Scientist: The target is a bacterial sensory transduction regulator from Saprospira, possibly just one domain of it, and the binder is a 79-residue minibinder.

Target sequence: MKELADYQATIEAAIQKLGVDPKVCRTDKENRWHLHRGNAEIVVLLRESTTFEQKKRPSLVIVSPIVVVPAAIEARQELMELILKTNHQLITESFSMTREQAGHEVVYLSSTYFIEEMSEKEIEYSLSSQSYFALQFTSMLRKRFMGIDDKETAQKEHTPFKLDDE

Starting design: MNIFDLFDDEQLKGMVVHVVGRDLSPEELREVMELLRALSPEERREAMISVILRGMSAGMTLEEFKEFLKEFKKEWRRR

Predicted structure:
């Protein structure tokens, strides 16, 4: 059985292959890396997840805040339907929603894996796939539901959504 | 309708760059976008699902991607 440090090294090798220096994106919290692709934020977590059998296993969690849920009821309903129907087509990623501490509802894109079951190439693919979808979905949904245009103008550093304990 | 039905040319270009793994020249982009526009919206969506979502992104050359689109169109319309 590999130790957590072995998984950390494998994750950082995959981040490096995406062209990101792991030392730059590693946060103060252990086992958390913060990457960007355009305006999209990708948070990578290595944590223990409790299985259905009540066993704790190391897991890779990749999470991206996508869009703030609009207050207008018709727009909210449109967004909810759109992401639910998209979930049906996604393979490894899925949309979810939660309420932030400030009371805003935020839609996230996430994927979770038991990292013991993953090859290095599968970790690389998972990071690449999540980052690609996070980029596309933030661009499209923020424009459609928040009125944000992130074209060639100077990219603003979007505020990372704070992730509560998972 | 799902988000893939909303993809415009910019999202399609981003898909190609993602699959090929490098930036494309304007001429290269024009060639591949011509092939993508020859697909119906449903065909484009299913091709995206087949390539991106099913893990075929282990790296294709641009020529391999073009051939995939041509073969996908033939296989899809045969059904």
């Amino acid at each position: 059985m590999k130790e957590l440090a072995d998984y950390q090294a494998t994750i950082e090798a995959a981040i490096q292959k995406l062209g990101v220096d792991p030392k730059v994106c590693r946060t103060d919290k252990e086992n958390r890396w913060h990457l960007h692709r355009g305006n999209a934020e990708i948070v990578v977590l290595l944590r223990e997840s409790t299985t259905f059998e009540q066993k704790k296993r190391p897991s890779l969690v990749i999470v991206s805040p996508i869009v703030v849920v609009p207050a207008a009821i018709e727009a909210r309903q449109e967004l909810m339907e759109l992401i639910l129907k998209t979930n049906h087509q996604l393979i490894t990623e899925s949309f979810s929603m939660t309420r932030e501490q400030a009371g805003h509802e935020v839609v996230y894109l996430s994927s979770t894996y038991f990292i013991e079951e993953m090859s290095e190439k599968e970790i690389e693919y998972s990071l690449s796939s999540q980052s690609y979808f996070a980029l596309q979905f933030t661009s499209m949904l923020r424009k459609r539901f928040m009125g944000i245009d992130d074209k060639e103008t100077a990219q603003k550093e979007h505020t990372p959504f704070k992730l509560d304990d998972e | 309708m799902n988000i893939f039905d909303l993809f415009d040319d910019e999202q399609l270009k981003g898909m190609v760059v993602h699959v090929v793994g490098r930036d494309l020249s304007p001429e290269e982009l024009r060639e591949v976008m011509e092939l993508l526009r020859a697909l119906s919206p449903e065909e484009r969506r299913e091709a995206m699902i087949s390539v991106i979502l099913r893990g075929m992104s282990a790296g294709m050359t641009l020529e391999e991607f073009k051939e995939f689109l041509k073969e996908f169109k033939k296989e899809w319309r045969r059904r």

How does the starting design sit on the target?

Colleague: The prediction finds no dependable placement for it, so there is no interface to describe yet. All the structures and binding outcomes we discuss are computed, and none is a measurement.

Scientist: What happens with Met1→Glu + Ser40→Pro in the binder?

Colleague: The pair is computed to be strongly favorable and gives us the best design so far. The binder now has a defined pose. Glu1, in the loop at its N-terminus, rests against the target's Lys85 and forms a salt bridge that methionine cannot make. Pro40, in another binder loop, has no lasting contact with the target, though proline may stiffen the backbone. Since the substitutions arrive together, neither can take the credit alone. Both are carried forward.

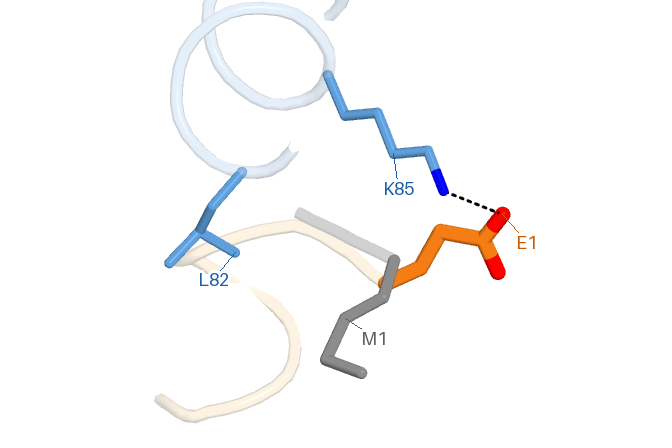
Met1→Glu near the target's Leu82 and Lys85, with the old side chain in gray, the new one in orange and target residues in blue. In every panel, a dashed line is a polar contact in that particular model; the text goes by what most predictions agree on, which may be fewer bonds.

Scientist: What about Ile49→Leu on that background?

Colleague: It is computed to be strongly unfavorable, and Ile49 stays. In the binder's third helix, isoleucine leans on the target's Gln89, whereas the leucine variant cannot be placed reliably. The side chains are equal in size but branch at different points, so shape probably matters here, either against the target or within the binder.

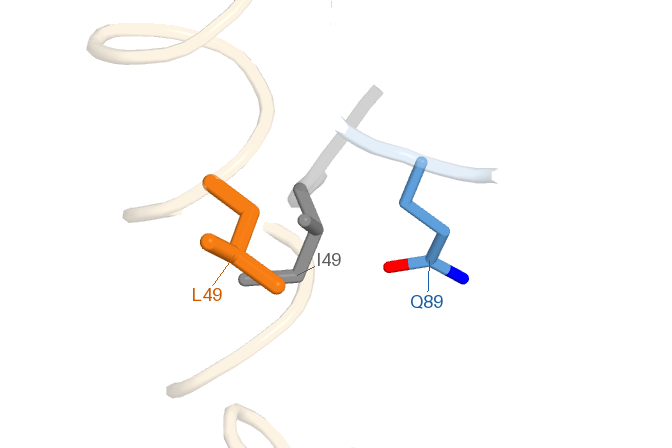
Ile49→Leu with the target's Gln89.

Scientist: And Val19→Ile?

Colleague: That variant is computed to be unfavorable by a wide margin, so valine is kept. Position 19 is in the binder's first helix, and either side chain only grazes the target's Tyr125. These contacts don't explain the loss.

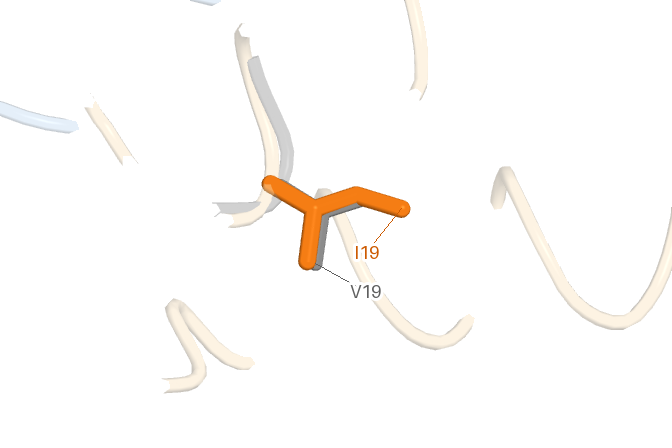
Val19→Ile, with no target residue near enough to be drawn.

Scientist: How does Met15→Arg + Leu53→Phe fare?

Colleague: Together they are computed to be very unfavorable, and neither is kept. The binder's Met15, in the first helix, lies against the target's Tyr132 and Phe133. Its Leu53, in the third helix, meets the target's Gln89, Ile91 and Phe133. After the change, the pose becomes uncertain. Arginine brings a charge to an aromatic surface and phenylalanine adds rigid bulk, so either could be responsible.

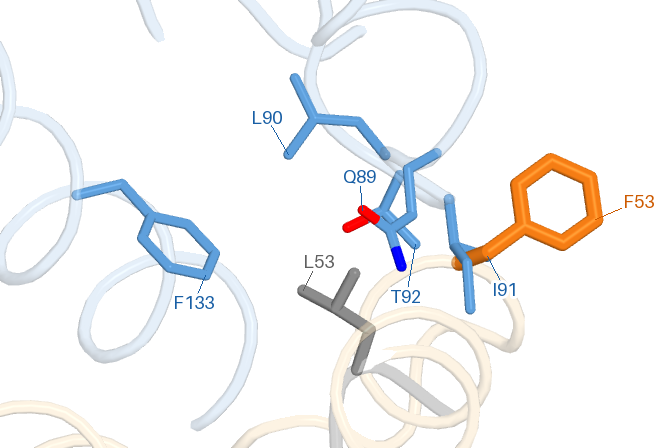
Leu53→Phe, with the variant laid onto the earlier design's pose, beside the target's Gln89, Leu90, Ile91, Thr92 and Phe133.

Scientist: What does Trp76→Tyr do?

Colleague: Its effect is computed to be strongly unfavorable, so tryptophan remains. Trp76 sits in the binder's fourth helix without any persistent target contact, yet the tyrosine variant has no dependable placement. The interface doesn't account for that. Perhaps the larger ring supports the binder's own fold.

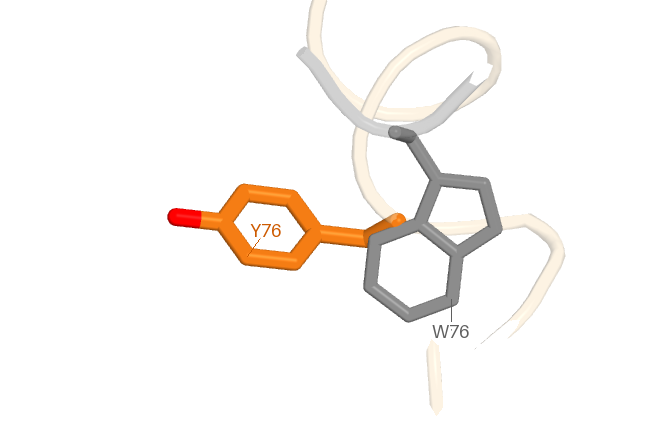
Trp76→Tyr, with no target residue within drawing range.

Scientist: How about His18→Asn?

Colleague: This too is computed to be unfavorable by a large amount, and it is dropped. From the binder's first helix, His18 hydrogen-bonds to the target's Arg37 and nestles against its Ser128, Tyr132 and Pro160. Asparagine retains only the Tyr132 contact. It is still polar, but it seems to lack the reach and flat surface that let the histidine ring span this site.

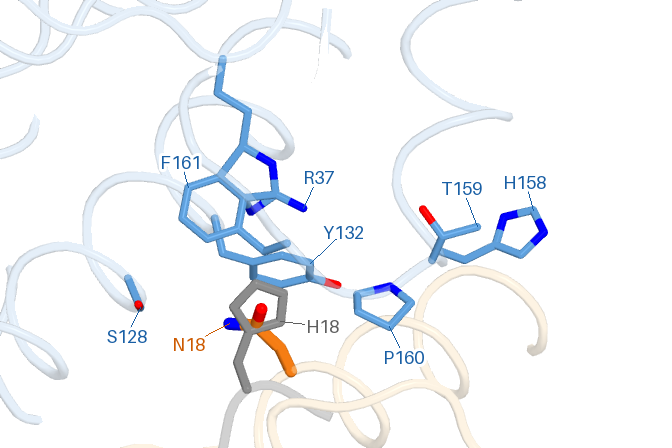
His18→Asn among the target's Arg37, Ser128, Tyr132, His158, Thr159, Pro160 and Phe161.

Scientist: Where does Gln11→Asp leave the design?

Colleague: Well behind the best design so far: it is computed to be strongly unfavorable, and Gln11 stays. This first-helix glutamine has a backbone hydrogen bond with the target's Tyr132 and a hydrogen bond to its Gln136. Aspartate keeps the former but trades the latter for a salt bridge with the target's Lys156. Elsewhere, the binder's Glu1 gains a salt bridge with the target's Arg144, while the binder's Ile3 and Leu6 come away from the target's Met140. I infer that the new charge pairs don't repay the lost hydrogen bond and nonpolar packing. Exposed salt bridges often contribute little, because water already stabilizes the separate charges.

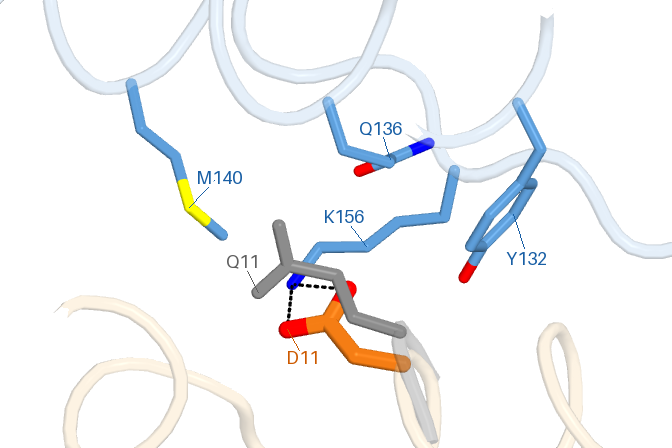
Gln11→Asp with the target's Tyr132, Gln136, Met140 and Lys156.

Scientist: What comes of His18→Tyr + Arg22→Ser?

Colleague: The combination is computed to be highly unfavorable and is set aside. Beforehand, the binder's His18 has the contacts I described, and Arg22, in the following loop, just brushes the target's Pro160 and Phe161. Afterward, no trustworthy pose emerges. Tyrosine may be too long for histidine's place, which would fit the asparagine result if the site needs a particular size and shape. But serine's part cannot be separated out.

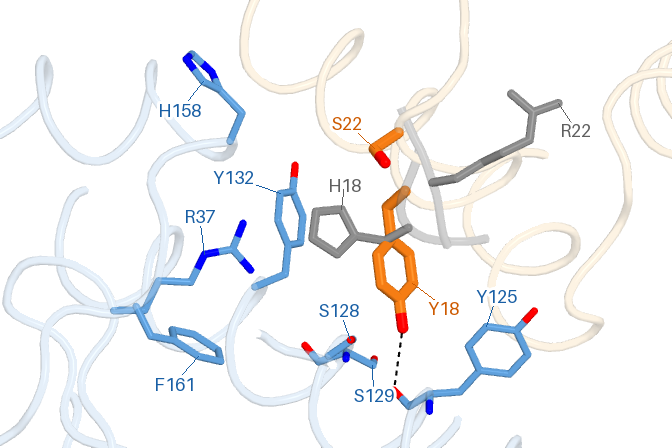
His18→Tyr + Arg22→Ser near the target's Arg37, Tyr125, Ser128, Ser129, Tyr132, His158 and Phe161.

Scientist: And Met15→Tyr by itself?

Colleague: Tyrosine there is computed to be strongly unfavorable, so the binder keeps Met15. The contacts with the target's Tyr132 and Phe133 give way to an unresolved placement. An aromatic ring might seem a natural partner for those residues, but methionine is slim and can bend around them. A need for a flexible, nonpolar side chain would fit both this variant and the one containing arginine, although only this one isolates the position.

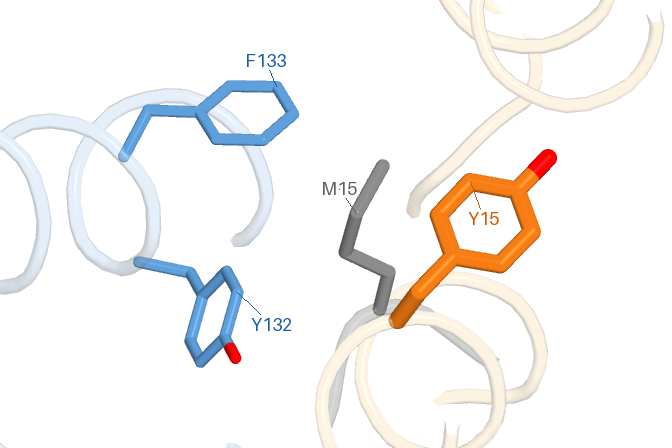
Met15→Tyr, with the variant laid onto the earlier design's pose, beside the target's Tyr132 and Phe133.

Scientist: What is the outcome for Asp23→Glu?

Colleague: It is computed to be about neutral, and the best design so far keeps Asp23. In this binder loop, aspartate only skims the target's Thr159 and Pro160. Glutamate, longer by a methylene, settles against Thr159 and hydrogen-bonds to it. The added contact brings no evident gain, perhaps because holding a flexible side chain in place has its own cost.

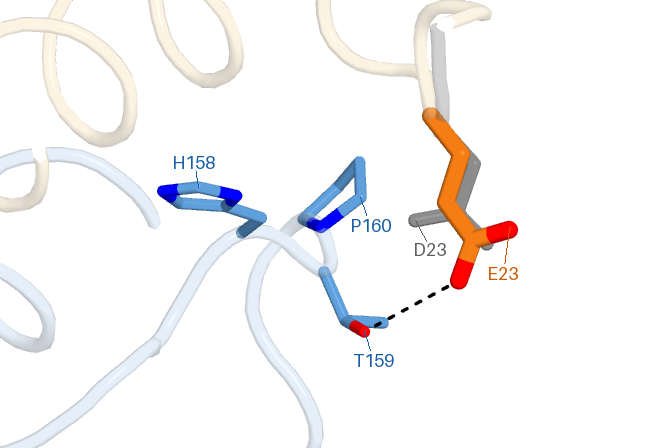
Asp23→Glu with the target's His158, Thr159 and Pro160.

Scientist: What about Lys74→Glu?

Colleague: This substitution is computed to be plainly favorable, and it joins Glu1 and Pro40 in the best design so far. Neither lysine nor glutamate at this fourth-helix position holds a contact with the target. Elsewhere, the binder's Glu10 gains a backbone hydrogen bond with the target's His158. Reversing the charge might alter the binder's internal or long-range electrostatics, but any such benefit is indirect.

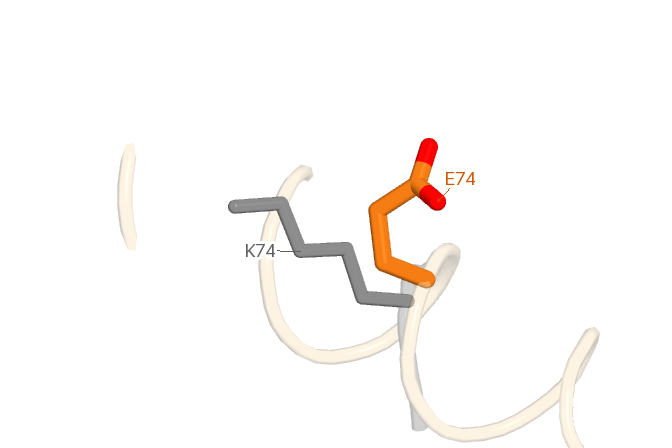
Lys74→Glu, with no target residue close enough to appear.

Scientist: With Glu74 in place, what does Val19→Ile do?

Colleague: Once again it is computed to be strongly unfavorable, and valine stays. Both side chains still make only glancing contact with the target's Tyr125. This time, hydrogen bonds disappear elsewhere: the backbone bonds from the binder's Glu10 to the target's His158 and from the binder's Glu46 to the target's Gln89, along with the bond from the binder's Ser50 to that same glutamine. The extra methylene may nudge the binder's helices out of position, which would fit the loss on both backgrounds.

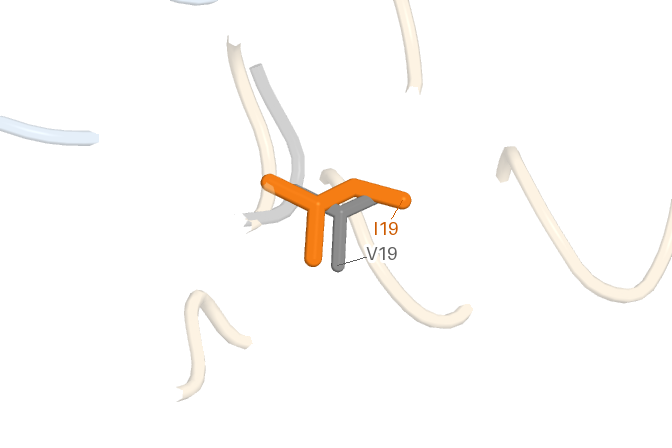
Val19→Ile on the Glu74 background, with no target residue near enough to be drawn.

Scientist: How does the binder's Arg37→Asp turn out?

Colleague: The variant is computed to be clearly favorable and becomes the best design so far. Position 37, in the binder's second helix, has no stable target contact before or after, but the pose shifts. The binder's Gly14 and Met15 gain backbone hydrogen bonds with the target's Tyr132, and its Glu1 regains the salt bridge with the target's Lys85. In exchange, the binder's Asn2, Ile3 and Phe4 lose contact with the target's Lys85, Met140 and Thr86, respectively. As at position 74, a positive charge away from the interface turns negative. The new seating may underlie the gain, though the contacts don't show why it arises.

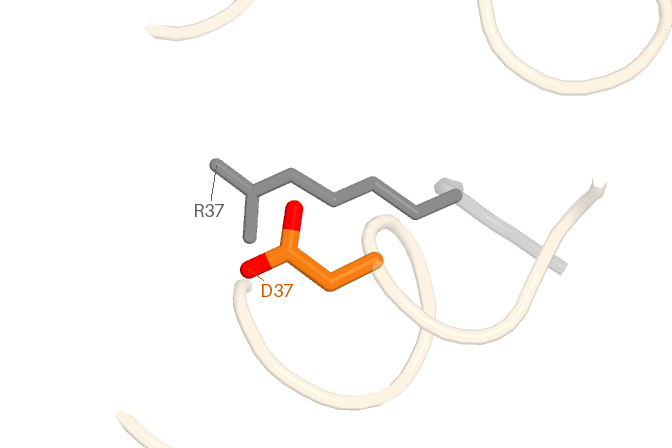
The binder's Arg37→Asp, with the old binder laid onto the new pose and no target residue within drawing range.

Scientist: And Arg22→Leu from there?

Colleague: It is computed to make essentially no difference, so Arg22 is retained. In the shifted pose, this loop arginine lies against the target's Tyr125. Leucine instead just reaches the target's Ser128, and the binder's His18 loses contact with the target's Ser129. Neither the arginine's charge nor its contact with the ring appears essential in this pose.

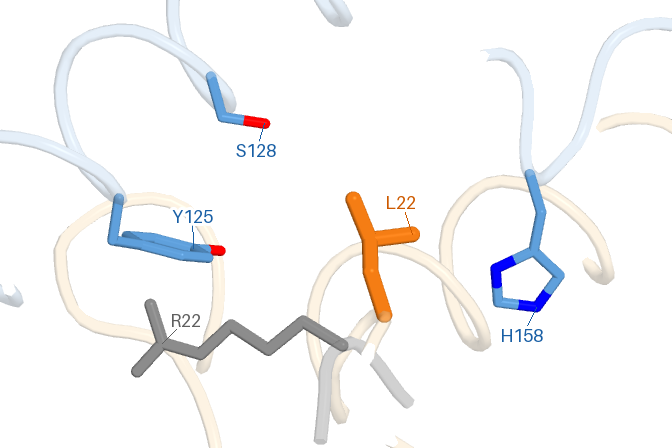
Arg22→Leu with the target's Tyr125, Ser128 and His158.

Scientist: What happens with Phe4→Leu?

Colleague: The change is computed to be roughly neutral, and Phe4 stays. From the binder's N-terminal loop, phenylalanine presses against the target's Phe133 and Phe137, while leucine reaches only Phe137. A smaller nonpolar side chain seems to suffice, perhaps because other binder residues also cover Phe133.

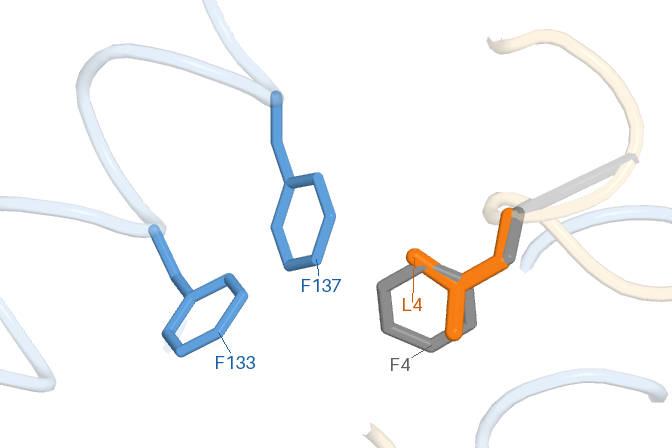
Phe4→Leu with the target's Phe133 and Phe137.

Scientist: What about Glu1→Ala?

Colleague: Alanine is computed to be neither better nor worse to any real degree, so Glu1 is kept. The salt bridge with the target's Lys85 gives way to faint contact with Lys85 and Gln89, and the binder's Asp23 also loses its salt bridge with the target's Lys121. Those charge pairs therefore look dispensable here. That is a reason for caution about crediting the first gain to the Lys85 bridge, although the background has since changed.

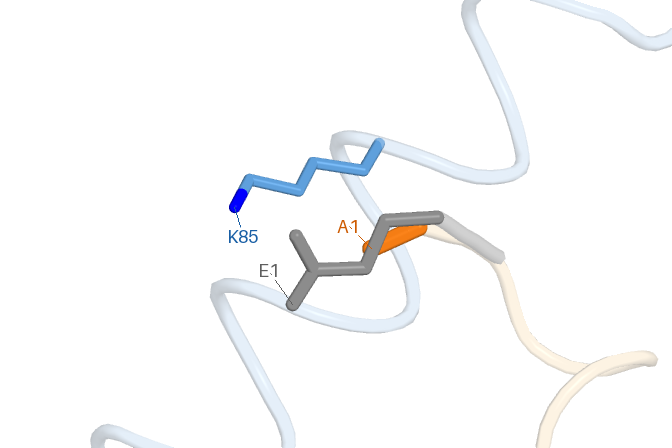
Glu1→Ala with the target's Lys85.

Scientist: Which design is best overall?

Colleague: The one carrying Met1→Glu + Arg37→Asp + Ser40→Pro + Lys74→Glu. It is computed to be far more favorable than the start, and its interface is predicted with confidence.

Final design: ENIFDLFDDEQLKGMVVHVVGRDLSPEELREVMELLDALPPEERREAMISVILRGMSAGMTLEEFKEFLKEFKEEWRRR

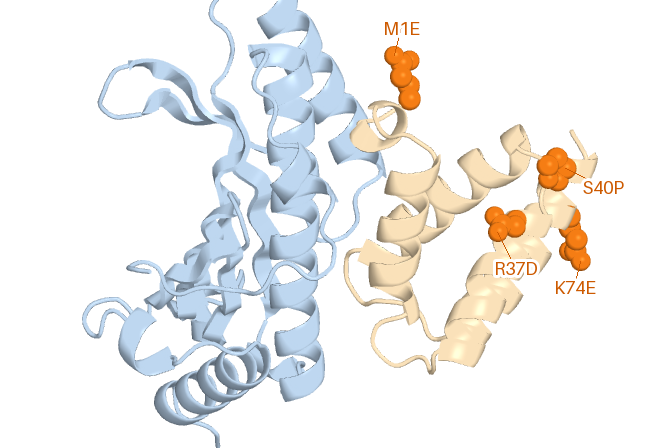
The whole final complex, with the target in pale blue, the binder in pale orange and the side chains that differ from the start as orange spheres.

Scientist: So what does this target want from a binder?

Colleague: The predictions favor nonpolar cover for its helical surface around Phe133, Phe137 and Met140. The binder's Ile3, Phe4, Leu6 and Phe7 supply this from the N-terminal loop, Met15 and Val19 from the first helix, and Ile52 and Met56 from the third. Backbone hydrogen bonds frame that patch, linking the binder's Gly14 and Met15 to the target's Tyr132, and the binder's Gly55 and Met56 to the target's Tyr125. The binder's Asn2 and Leu53 meet the target's Gln89.

On the binder, they favor flexible methionine at 15, a histidine ring at 18, glutamine at 11 and small valine at 19, with Ile49 and Trp76 left intact. Acidic residues do better than the original basic ones at 37 and 74, away from the interface, and Pro40 is worth keeping although its effect is never isolated. Positions 1, 4, 22 and 23 tolerate the substitutions tried singly. The predictions argue against adding bulk at 15 or 19, assuming that a similar side chain is a safe swap, and giving up nonpolar packing for extra salt bridges.